A tyrosine sits among the helices of this target, a bacterial HEAT repeat domain-containing protein, offering a broad aromatic ring amid acidic, basic and nonpolar neighbours. The binder facing it is a nanobody of 117 residues.

Target sequence: MENQQDTASTLKMIADYMEKGFLDNIVDMFKRDKSLYLLIGSLIGDERSRVRIGTVALVETLKAKDADNLLSAIAGIAEFLNASNATIRGDAAYLLGIIGHRDALAFLKENTNDENELVRETVEEAIEEIKDRDADA

Starting nanobody: QVQLAESGGGLVQPGGSLRLSCSASGGTFARITMGWYRQAPGKQRELVASIGPGDSDLTNYADSVKGRFTISRDNVEKRVYLEMNNLKPEDTAVYYCNARLFGKDYWGQGTQVTVSS

Structure prediction before any mutation:
């Protein structure tokens, strides 16, 4: 992305596709342009339920189809563990658990004392999910 | 680990109604996407209905059941329900409760629904 206006336009297009159910098109975009993985965190900042649920579906699909490149999304998602909105913080922890890679552990462990009980539970479960996948590997 | 237990299956005449129930334990229920799948003899398992996590109120239905079936959830009792009305012989199947959490699917043992005169 060359500038903030191009990034905003791309985010809008992805969110609009999510609302329309065009997940396959979005997946193809990510596989062709790996820089889009840096934008996944910004998608959970969109509080529309269809965009939030669509983002979960996107990450699940990319984990199945493009797992190695999905790792580049971890840091950007982890920034939202400190968002002011508890729903966003919980979604960030949930996505990190779906990705399920040890690179996310340090971020999650720094955030185990959230004031919101659901966020705390999600962070703890994400940590356990990552540990379970490491044990199975 | 999420553990699921279905109930409410049985034999019913065409045009009748049944209510399936599924209890869930383990995991944070508010994060779980719940659903019902069914499998008729010789066919692949297919989605019947799903309901999104928490209070998202996002539901999805197979075209063959729209207007006849209703999925709902009770977050206090940690249960999901499938209200099945105007049942048809083609609805005959084993119905499975499904939970999706952290990208993993968990399944119940299934409950038989038979629609026959």
């Amino acid at each position: 992305m060359e500038n903030q206006q191009d990034t905003a336009s791309t985010l809008k297009m992805i969110a609009d596709y999510m609302e329309k159910g065009f997940l396959d098109n979005i997946v193809d975009m990510f596989k062709r342009d790996k820089s889009l993985y840096l934008l996944i965190g910004s998608l959970i900042g969109d509080e529309r339920s269809r965009v939030r649920i669509g983002t979960v579906a996107l990450v699940e699909t990319l984990k199945a189809k493009d797992a190695d490149n999905l790792l580049s999304a971890i840091a950007g998602i982890a920034e939202f563990l400190n968002a002011s909105n508890a729903t966003i913080r919980g979604d960030a922890a949930y996505l990190l658990g779906i990705i399920g890679h040890r690179d996310a552990l340090a971020f999650l462990k720094e955030n185990t004392n959230d004031e919101n009980e659901l966020v705390r539970e999600t962070v703890e479960e994400a940590i356990e999910e990552i540990k379970d996948r490491d044990a199975d590997a | 680990q999420v553990q699921l237990a279905e109930s409410g299956g049985g034999l019913v005449q065409p045009g009748g109604s049944l209510r399936l129930s599924c209890s869930a334990s383990g995991g944070t229920f508010a994060r779980i996407t719940m659903g019902w799948y069914r499998q008729a003899p010789g066919k692949q398992r297919e989605l019947v209905a799903s309901i999104g996590p928490g209070d998202s109120d996002l539901t999805n239905y197979a075209d063959s059941v729209k207007g006849r079936f209703t999925i709902s959830r009770d977050n206090v009792e940690k249960r999901v329900y499938l209200e099945m009305n105007n049942l048809k012989p083609e609805d005959t199947a084993v119905y499975y409760c499904n939970a999706r959490l952290f990208g993993k699917d968990y399944w119940g043992q299934g409950t038989q629904v038979t629609v026959s005169s």

Every structure and outcome here is computed, and none has been checked by experiment. Numbering runs sequentially along each chain, without an antibody numbering scheme.

That tyrosine is the target's Y94, and the nanobody's CDR1 and CDR3 loops both rest against it, while CDR2 lies over the target's I53. Each round tests replacements in the nanobody against the baseline, the best design so far, which changes only when a variant improves on it.

## Round 1: position 31

Q: The replacement is R to Y at position 31, in CDR1. The arginine forms a salt bridge with the target's D91, hydrogen bonds to T122 and the G90 backbone, and packs against G90 and Y94. Would you say this tends to improve or spoil binding?

A: It is predicted to improve it, and Y31 joins the baseline. The tyrosine packs against the target's G90, D91, Y94 and T122, hydrogen bonding to D91 and to the backbone of G90 and D91. A rigid ring with a polar tip probably fits well enough to outweigh the lost salt bridge.

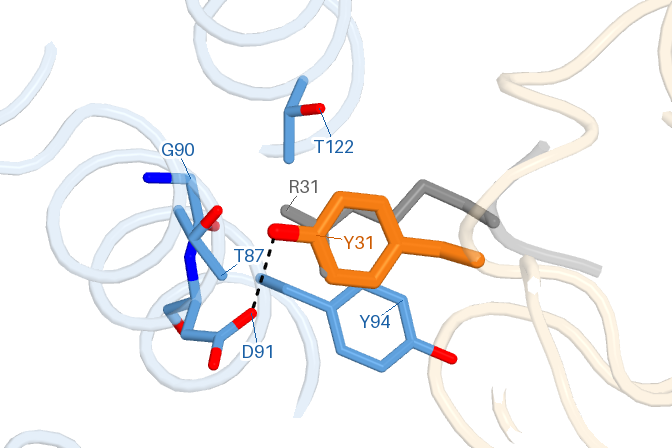
R to Y at position 31, with the old side chain gray, the new one orange, and target residues including G90, D91 and Y94 blue. Each close-up shows one of several predicted models, with close polar atoms joined by dashes; the text goes by what most predictions agree on, which may be fewer bonds.

## Round 2: position 31

Q: Next is Y to F at position 31, removing the hydroxyl from a residue that hydrogen bonds to the target's G90 and D91. Can you tell me if this compromises binding?

A: Yes, predicted binding is compromised, so Y31 stays. Phenylalanine packs against the same target residues but makes none of the hydrogen bonds, which suggests that the hydroxyl matters as well as the ring.

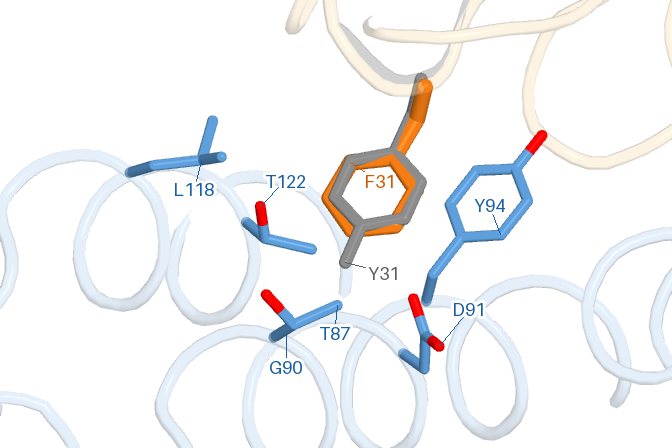
Y to F at position 31, near the target's G90, D91, Y94 and T122.

## Round 3: position 28

Q: The nanobody's T28, in CDR1, touches the target's L118 and hydrogen bonds to E125 through both side chain and backbone. Does T to R at position 28 do anything to binding at all?

A: Yes, it greatly weakens predicted binding. The variant cannot be placed reliably, so its contacts are unknown. Arginine might seem a natural partner for glutamate, but its length may disrupt the close fit that threonine allows.

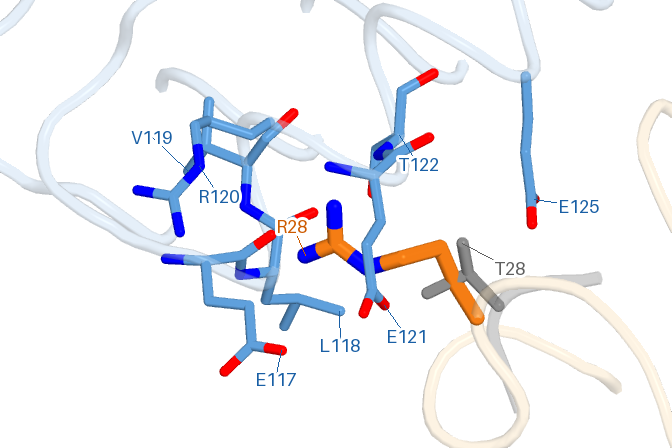
T to R at position 28, overlaid on the baseline's pose near the target's L118, E121 and E125.

## Round 4: position 104

Q: In CDR3, K104 packs against the target's E129 and forms a salt bridge with it, while lying near the positive R133. Is K to L at position 104 likely to be harmful?

A: Yes, it is expected to be very harmful, and no dependable pose emerges. Leucine cannot pair with E129, and that attraction probably outweighs any repulsion from R133.

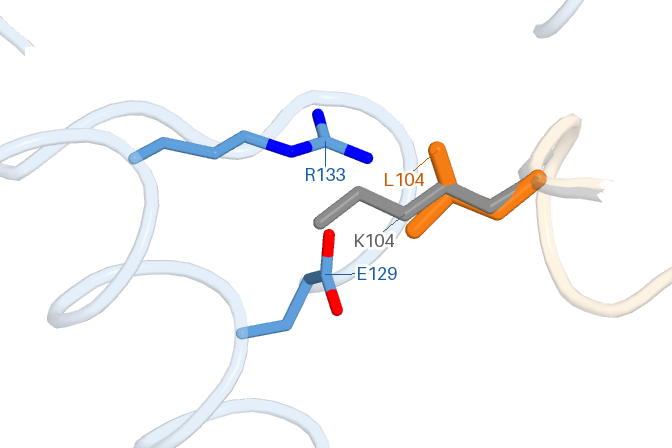
K to L at position 104, overlaid on the baseline's pose beside the target's E129 and R133.

## Round 5: position 28

Q: Now consider T to Y at position 28, where threonine still contacts the target's L118 and E125. Do you expect this to improve or spoil binding?

A: It spoils predicted binding badly, leaving the arrangement of the complex uncertain. Arginine and tyrosine differ in chemistry but are both large, so this position appears to need something compact.

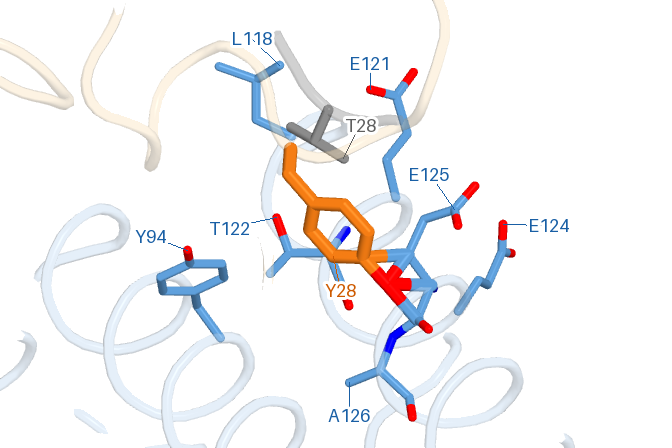
T to Y at position 28, near the target's L118, E121, T122 and E125.

## Round 6: position 58

Q: The nanobody's L58, in CDR2, lies against the target's R50 and I53. Would L to E at position 58 compromise binding?

A: Yes, modelled binding suffers. Glutamate gains a salt bridge with R50 and still touches I53, but the charge pair may not repay the cost of putting a carboxylate beside a nonpolar side chain.

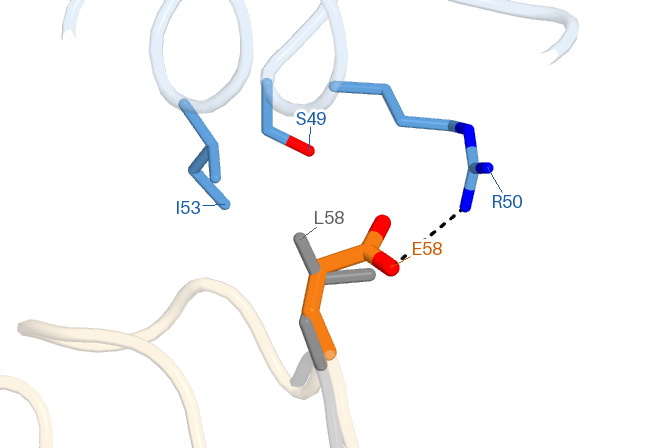
L to E at position 58, beside the target's S49, R50 and I53.

## Round 7: position 58

Q: L to V at position 58 shortens the side chain resting on the target's R50 and I53. Does that do anything to binding?

A: Not really, the prediction is about neutral, and the baseline keeps L58. Valine reaches the same target residues, so nonpolar character seems to matter more here than exact length.

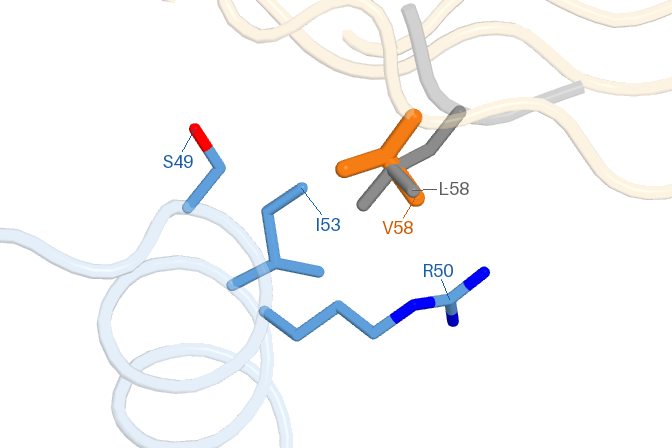
L to V at position 58, beside the target's S49, R50 and I53.

## Round 8: position 100

Q: In CDR3, R100 forms a salt bridge with the target's E60. Is R to N at position 100 likely to harm binding?

A: Yes, the predicted harm is large. Asparagine only grazes the target's E60 and Y94. Being short and uncharged, it cannot supply the salt bridge, which is probably an important anchor.

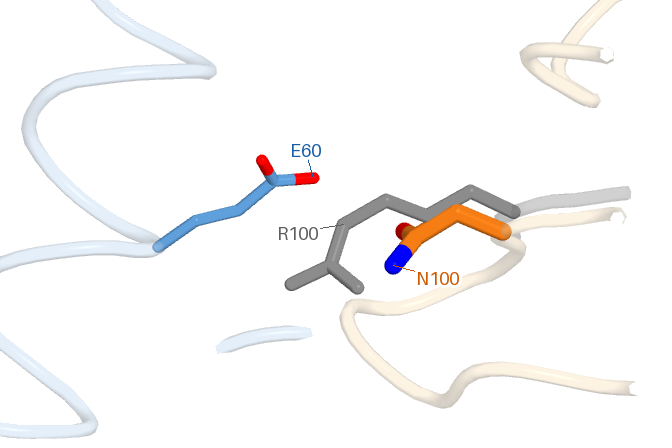
R to N at position 100, facing the target's E60.

## Round 9: positions 31 and 56

Q: Y to L at position 31 comes with S to D at position 56. The tyrosine is lodged among the target's G90, D91, Y94 and T122, while the CDR2 serine just brushes S49 and I53. Does the pair tend to improve or spoil binding?

A: It is predicted to spoil it severely, with no trustworthy pose. Leucine lacks both ring and hydroxyl, and aspartate brings charge near the target's I53. Either could be responsible.

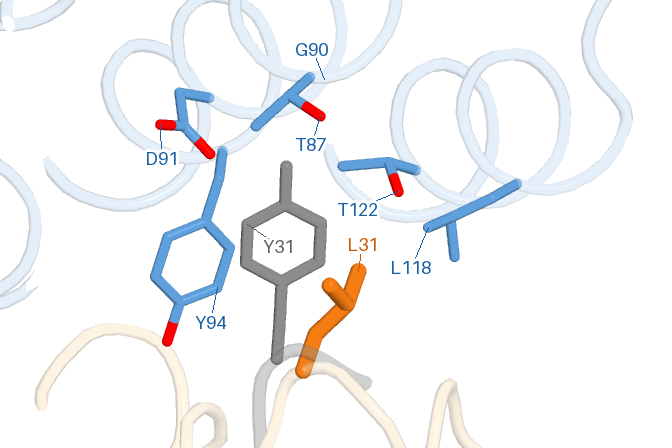
Y to L at position 31, overlaid on the baseline's pose near the target's G90, D91 and Y94.

## Round 10: positions 31 and 103

Q: Y to K at position 31 comes with G to N at position 103. The tyrosine hydrogen bonds to the target's G90 and D91, and the CDR3 glycine lightly touches E60, Y94 and I98. Can you tell me if these compromise binding?

A: Yes, predicted binding falls sharply, and the nanobody's placement is unresolved. Lysine gives up the ring's packing and asparagine may crowd CDR3, but their effects cannot be separated.

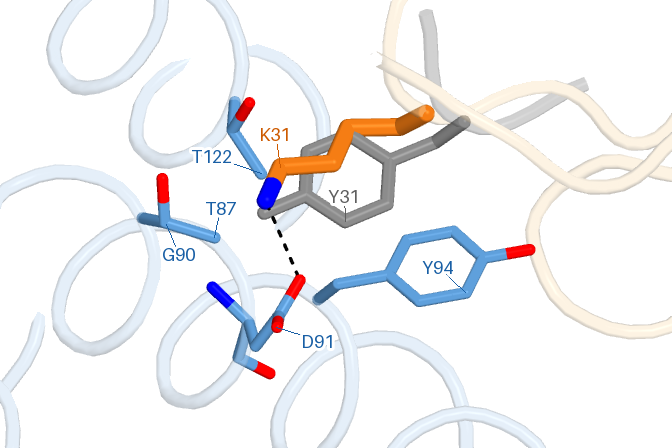
Y to K at position 31, near the target's G90, D91, Y94 and T122.

## Round 11: position 103

Q: The nanobody's G103 makes only faint contact with the target's E60, Y94 and I98. Does G to Q at position 103, on its own, do anything to binding?

A: Yes, it weakens modelled binding greatly. Glutamine packs against the target's E60 and hydrogen bonds to its backbone, while the nanobody's F102 gains contact with I98 and its K104 moves away from R133. However, the salt bridge between R100 and E60 disappears. Glycine probably leaves the room or flexibility that this pairing needs.

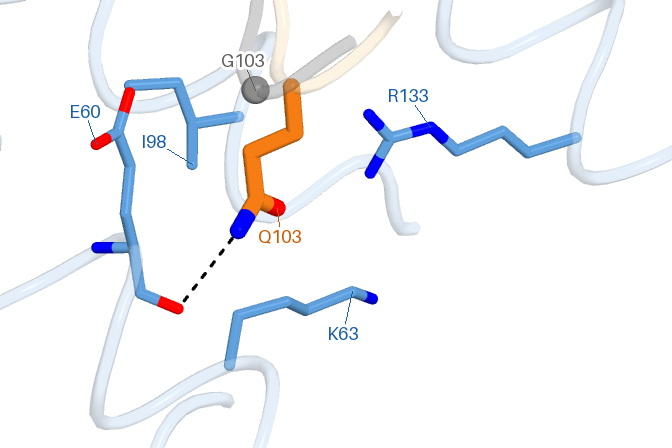
G to Q at position 103, near the target's E60, K63, I98 and R133.

## Round 12: positions 27 and 52

Q: G to R at position 27 comes with G to F at position 52. The first glycine, in CDR1, skims the target's E125, and the second, in CDR2, has no lasting contact. Is the pair likely to be harmful?

A: No, it is predicted to be beneficial, and both join the baseline. R27 packs against the target's E125 and forms a salt bridge with E129. F52 rests on the target's I53, which the nanobody's P53 no longer touches. The nanobody's T28 also gains a hydrogen bond to E121, and its L58 reaches S49. Each new side chain seems suited to its surroundings, but neither can be credited alone.

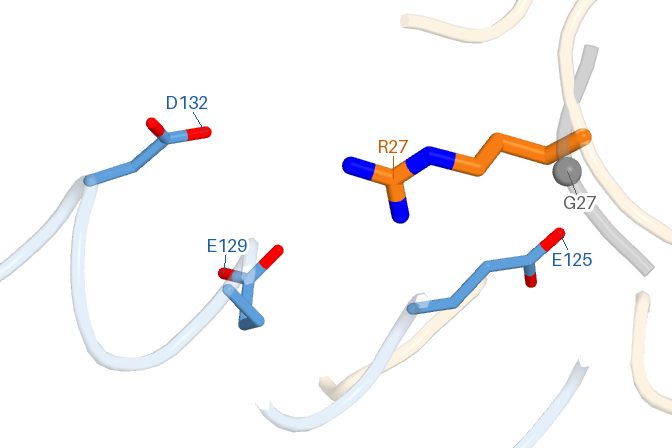
G to R at position 27, near the target's E125, E129 and D132.

## Round 13: position 55

Q: In CDR2, D55 hydrogen bonds to the target's S49. Would you say D to F at position 55 improves or spoils binding?

A: It spoils predicted binding considerably. Phenylalanine makes only glancing contact with the target's S49 and R52, so a polar interaction is apparently given up for little packing in return.

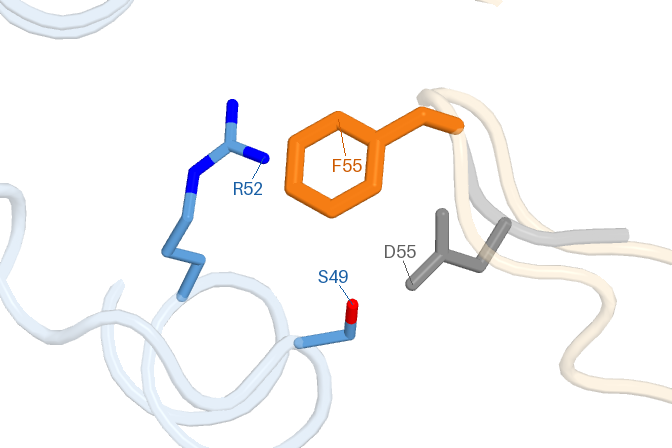
D to F at position 55, near the target's S49 and R52.

## Round 14: position 54

Q: The nanobody's neighbouring G54 has no consistent contact with the target. Does G to F at position 54 compromise binding?

A: It doesn't; it strengthens predicted binding, and F54 enters the baseline. The ring packs against the target's R52 and I53, probably covering nonpolar surface that glycine leaves unused.

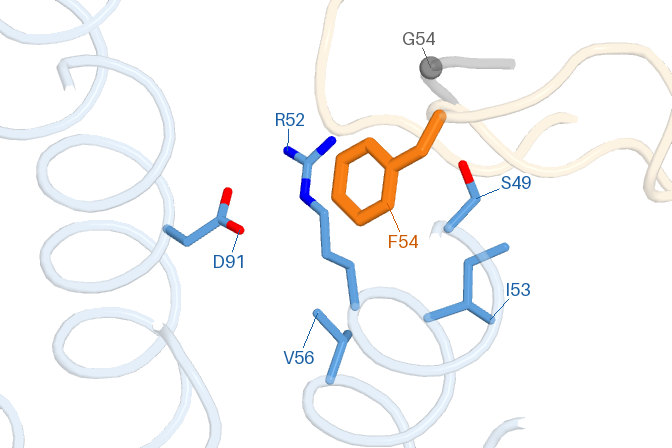
G to F at position 54, near the target's R52, I53 and V56.

## Round 15: position 55

Q: In this baseline, the nanobody's D55 packs against the target's S49. Does D to P at position 55 do anything to binding at all?

A: Yes, it weakens computed binding substantially. Proline still touches S49, though the nanobody's L58 no longer does. The contacts explain little of so large a drop. Since phenylalanine also fares poorly here, aspartate may help hold the loop's shape.

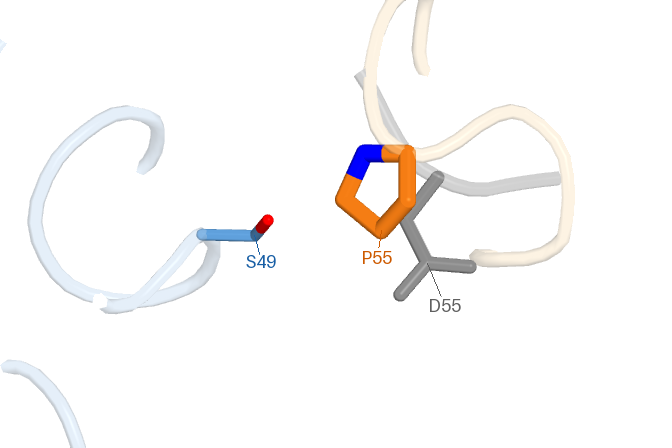
D to P at position 55, beside the target's S49.

## Round 16: positions 54 and 100

Q: F to Y at position 54 comes with R to K at position 100. The phenylalanine lies on the target's R52 and I53, and the arginine pairs with E60. Are these likely to be harmful?

A: Yes, together they are expected to do harm. Y54 keeps the packing and K100 keeps the salt bridge, while the nanobody's D55 loses contact with S49. Such similar contacts do not reveal which replacement is responsible.

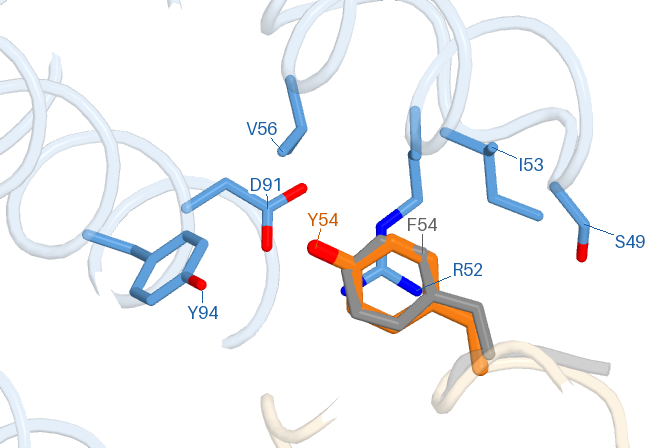
F to Y at position 54, near the target's R52, I53 and V56.

## Round 17: position 54

Q: F to A at position 54 removes the ring that covers the target's R52 and I53. Does this tend to improve or spoil binding?

A: It is predicted to spoil it, so F54 stays. Alanine makes no sustained contact, and the nanobody's D55 again parts from S49. Like glycine, alanine seems too small to reach this patch.

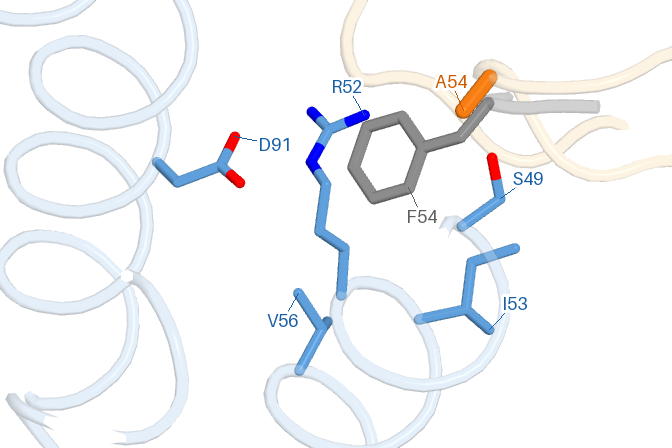
F to A at position 54, near the target's R52, I53 and V56.

## What the target favors

The best design is the baseline from round 14, carrying R27, Y31, F52 and F54. Its predicted binding is far better than that of the starting nanobody, and its interface is modelled with confidence.

Final nanobody: QVQLAESGGGLVQPGGSLRLSCSASGRTFAYITMGWYRQAPGKQRELVASIFPFDSDLTNYADSVKGRFTISRDNVEKRVYLEMNNLKPEDTAVYYCNARLFGKDYWGQGTQVTVSS

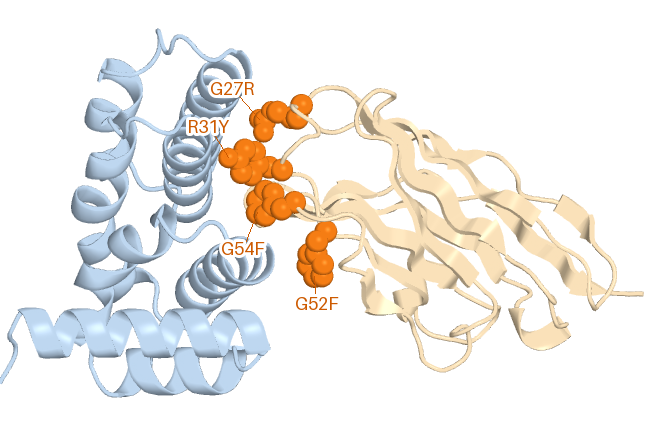
The whole final complex, with the target pale blue, the nanobody pale orange, and side chains that differ from the start as orange spheres.

At the centre, the predictions favor tyrosine at nanobody position 31, its ring against the target's Y94 and its hydroxyl available to G90 and D91. The nanobody's L101 and F102 also pack against Y94, though neither is varied here.

Facing the target's acidic residues, they favor long, positive side chains: R100 for E60, and K104 for E129. The nanobody's R27, tested only alongside F52, pairs with E128 and E129 in the final model. Position 28 appears to need a compact hydrogen bonding residue, with threonine engaging the target's E121 and E125.

Around the target's I53, they favor nonpolar cover: phenylalanine at nanobody position 54, leucine or valine at 58, and possibly phenylalanine at 52. Aspartate remains the preferred choice at 55.

The predictions argue against bulk at 28, removing the hydroxyl at 31, a small residue at 54, phenylalanine or proline at 55, and a negative charge at 58. They also disfavor losing the positive charge at 100 or 104, or enlarging G103, where new contacts can come at the cost of the salt bridge to the target's E60.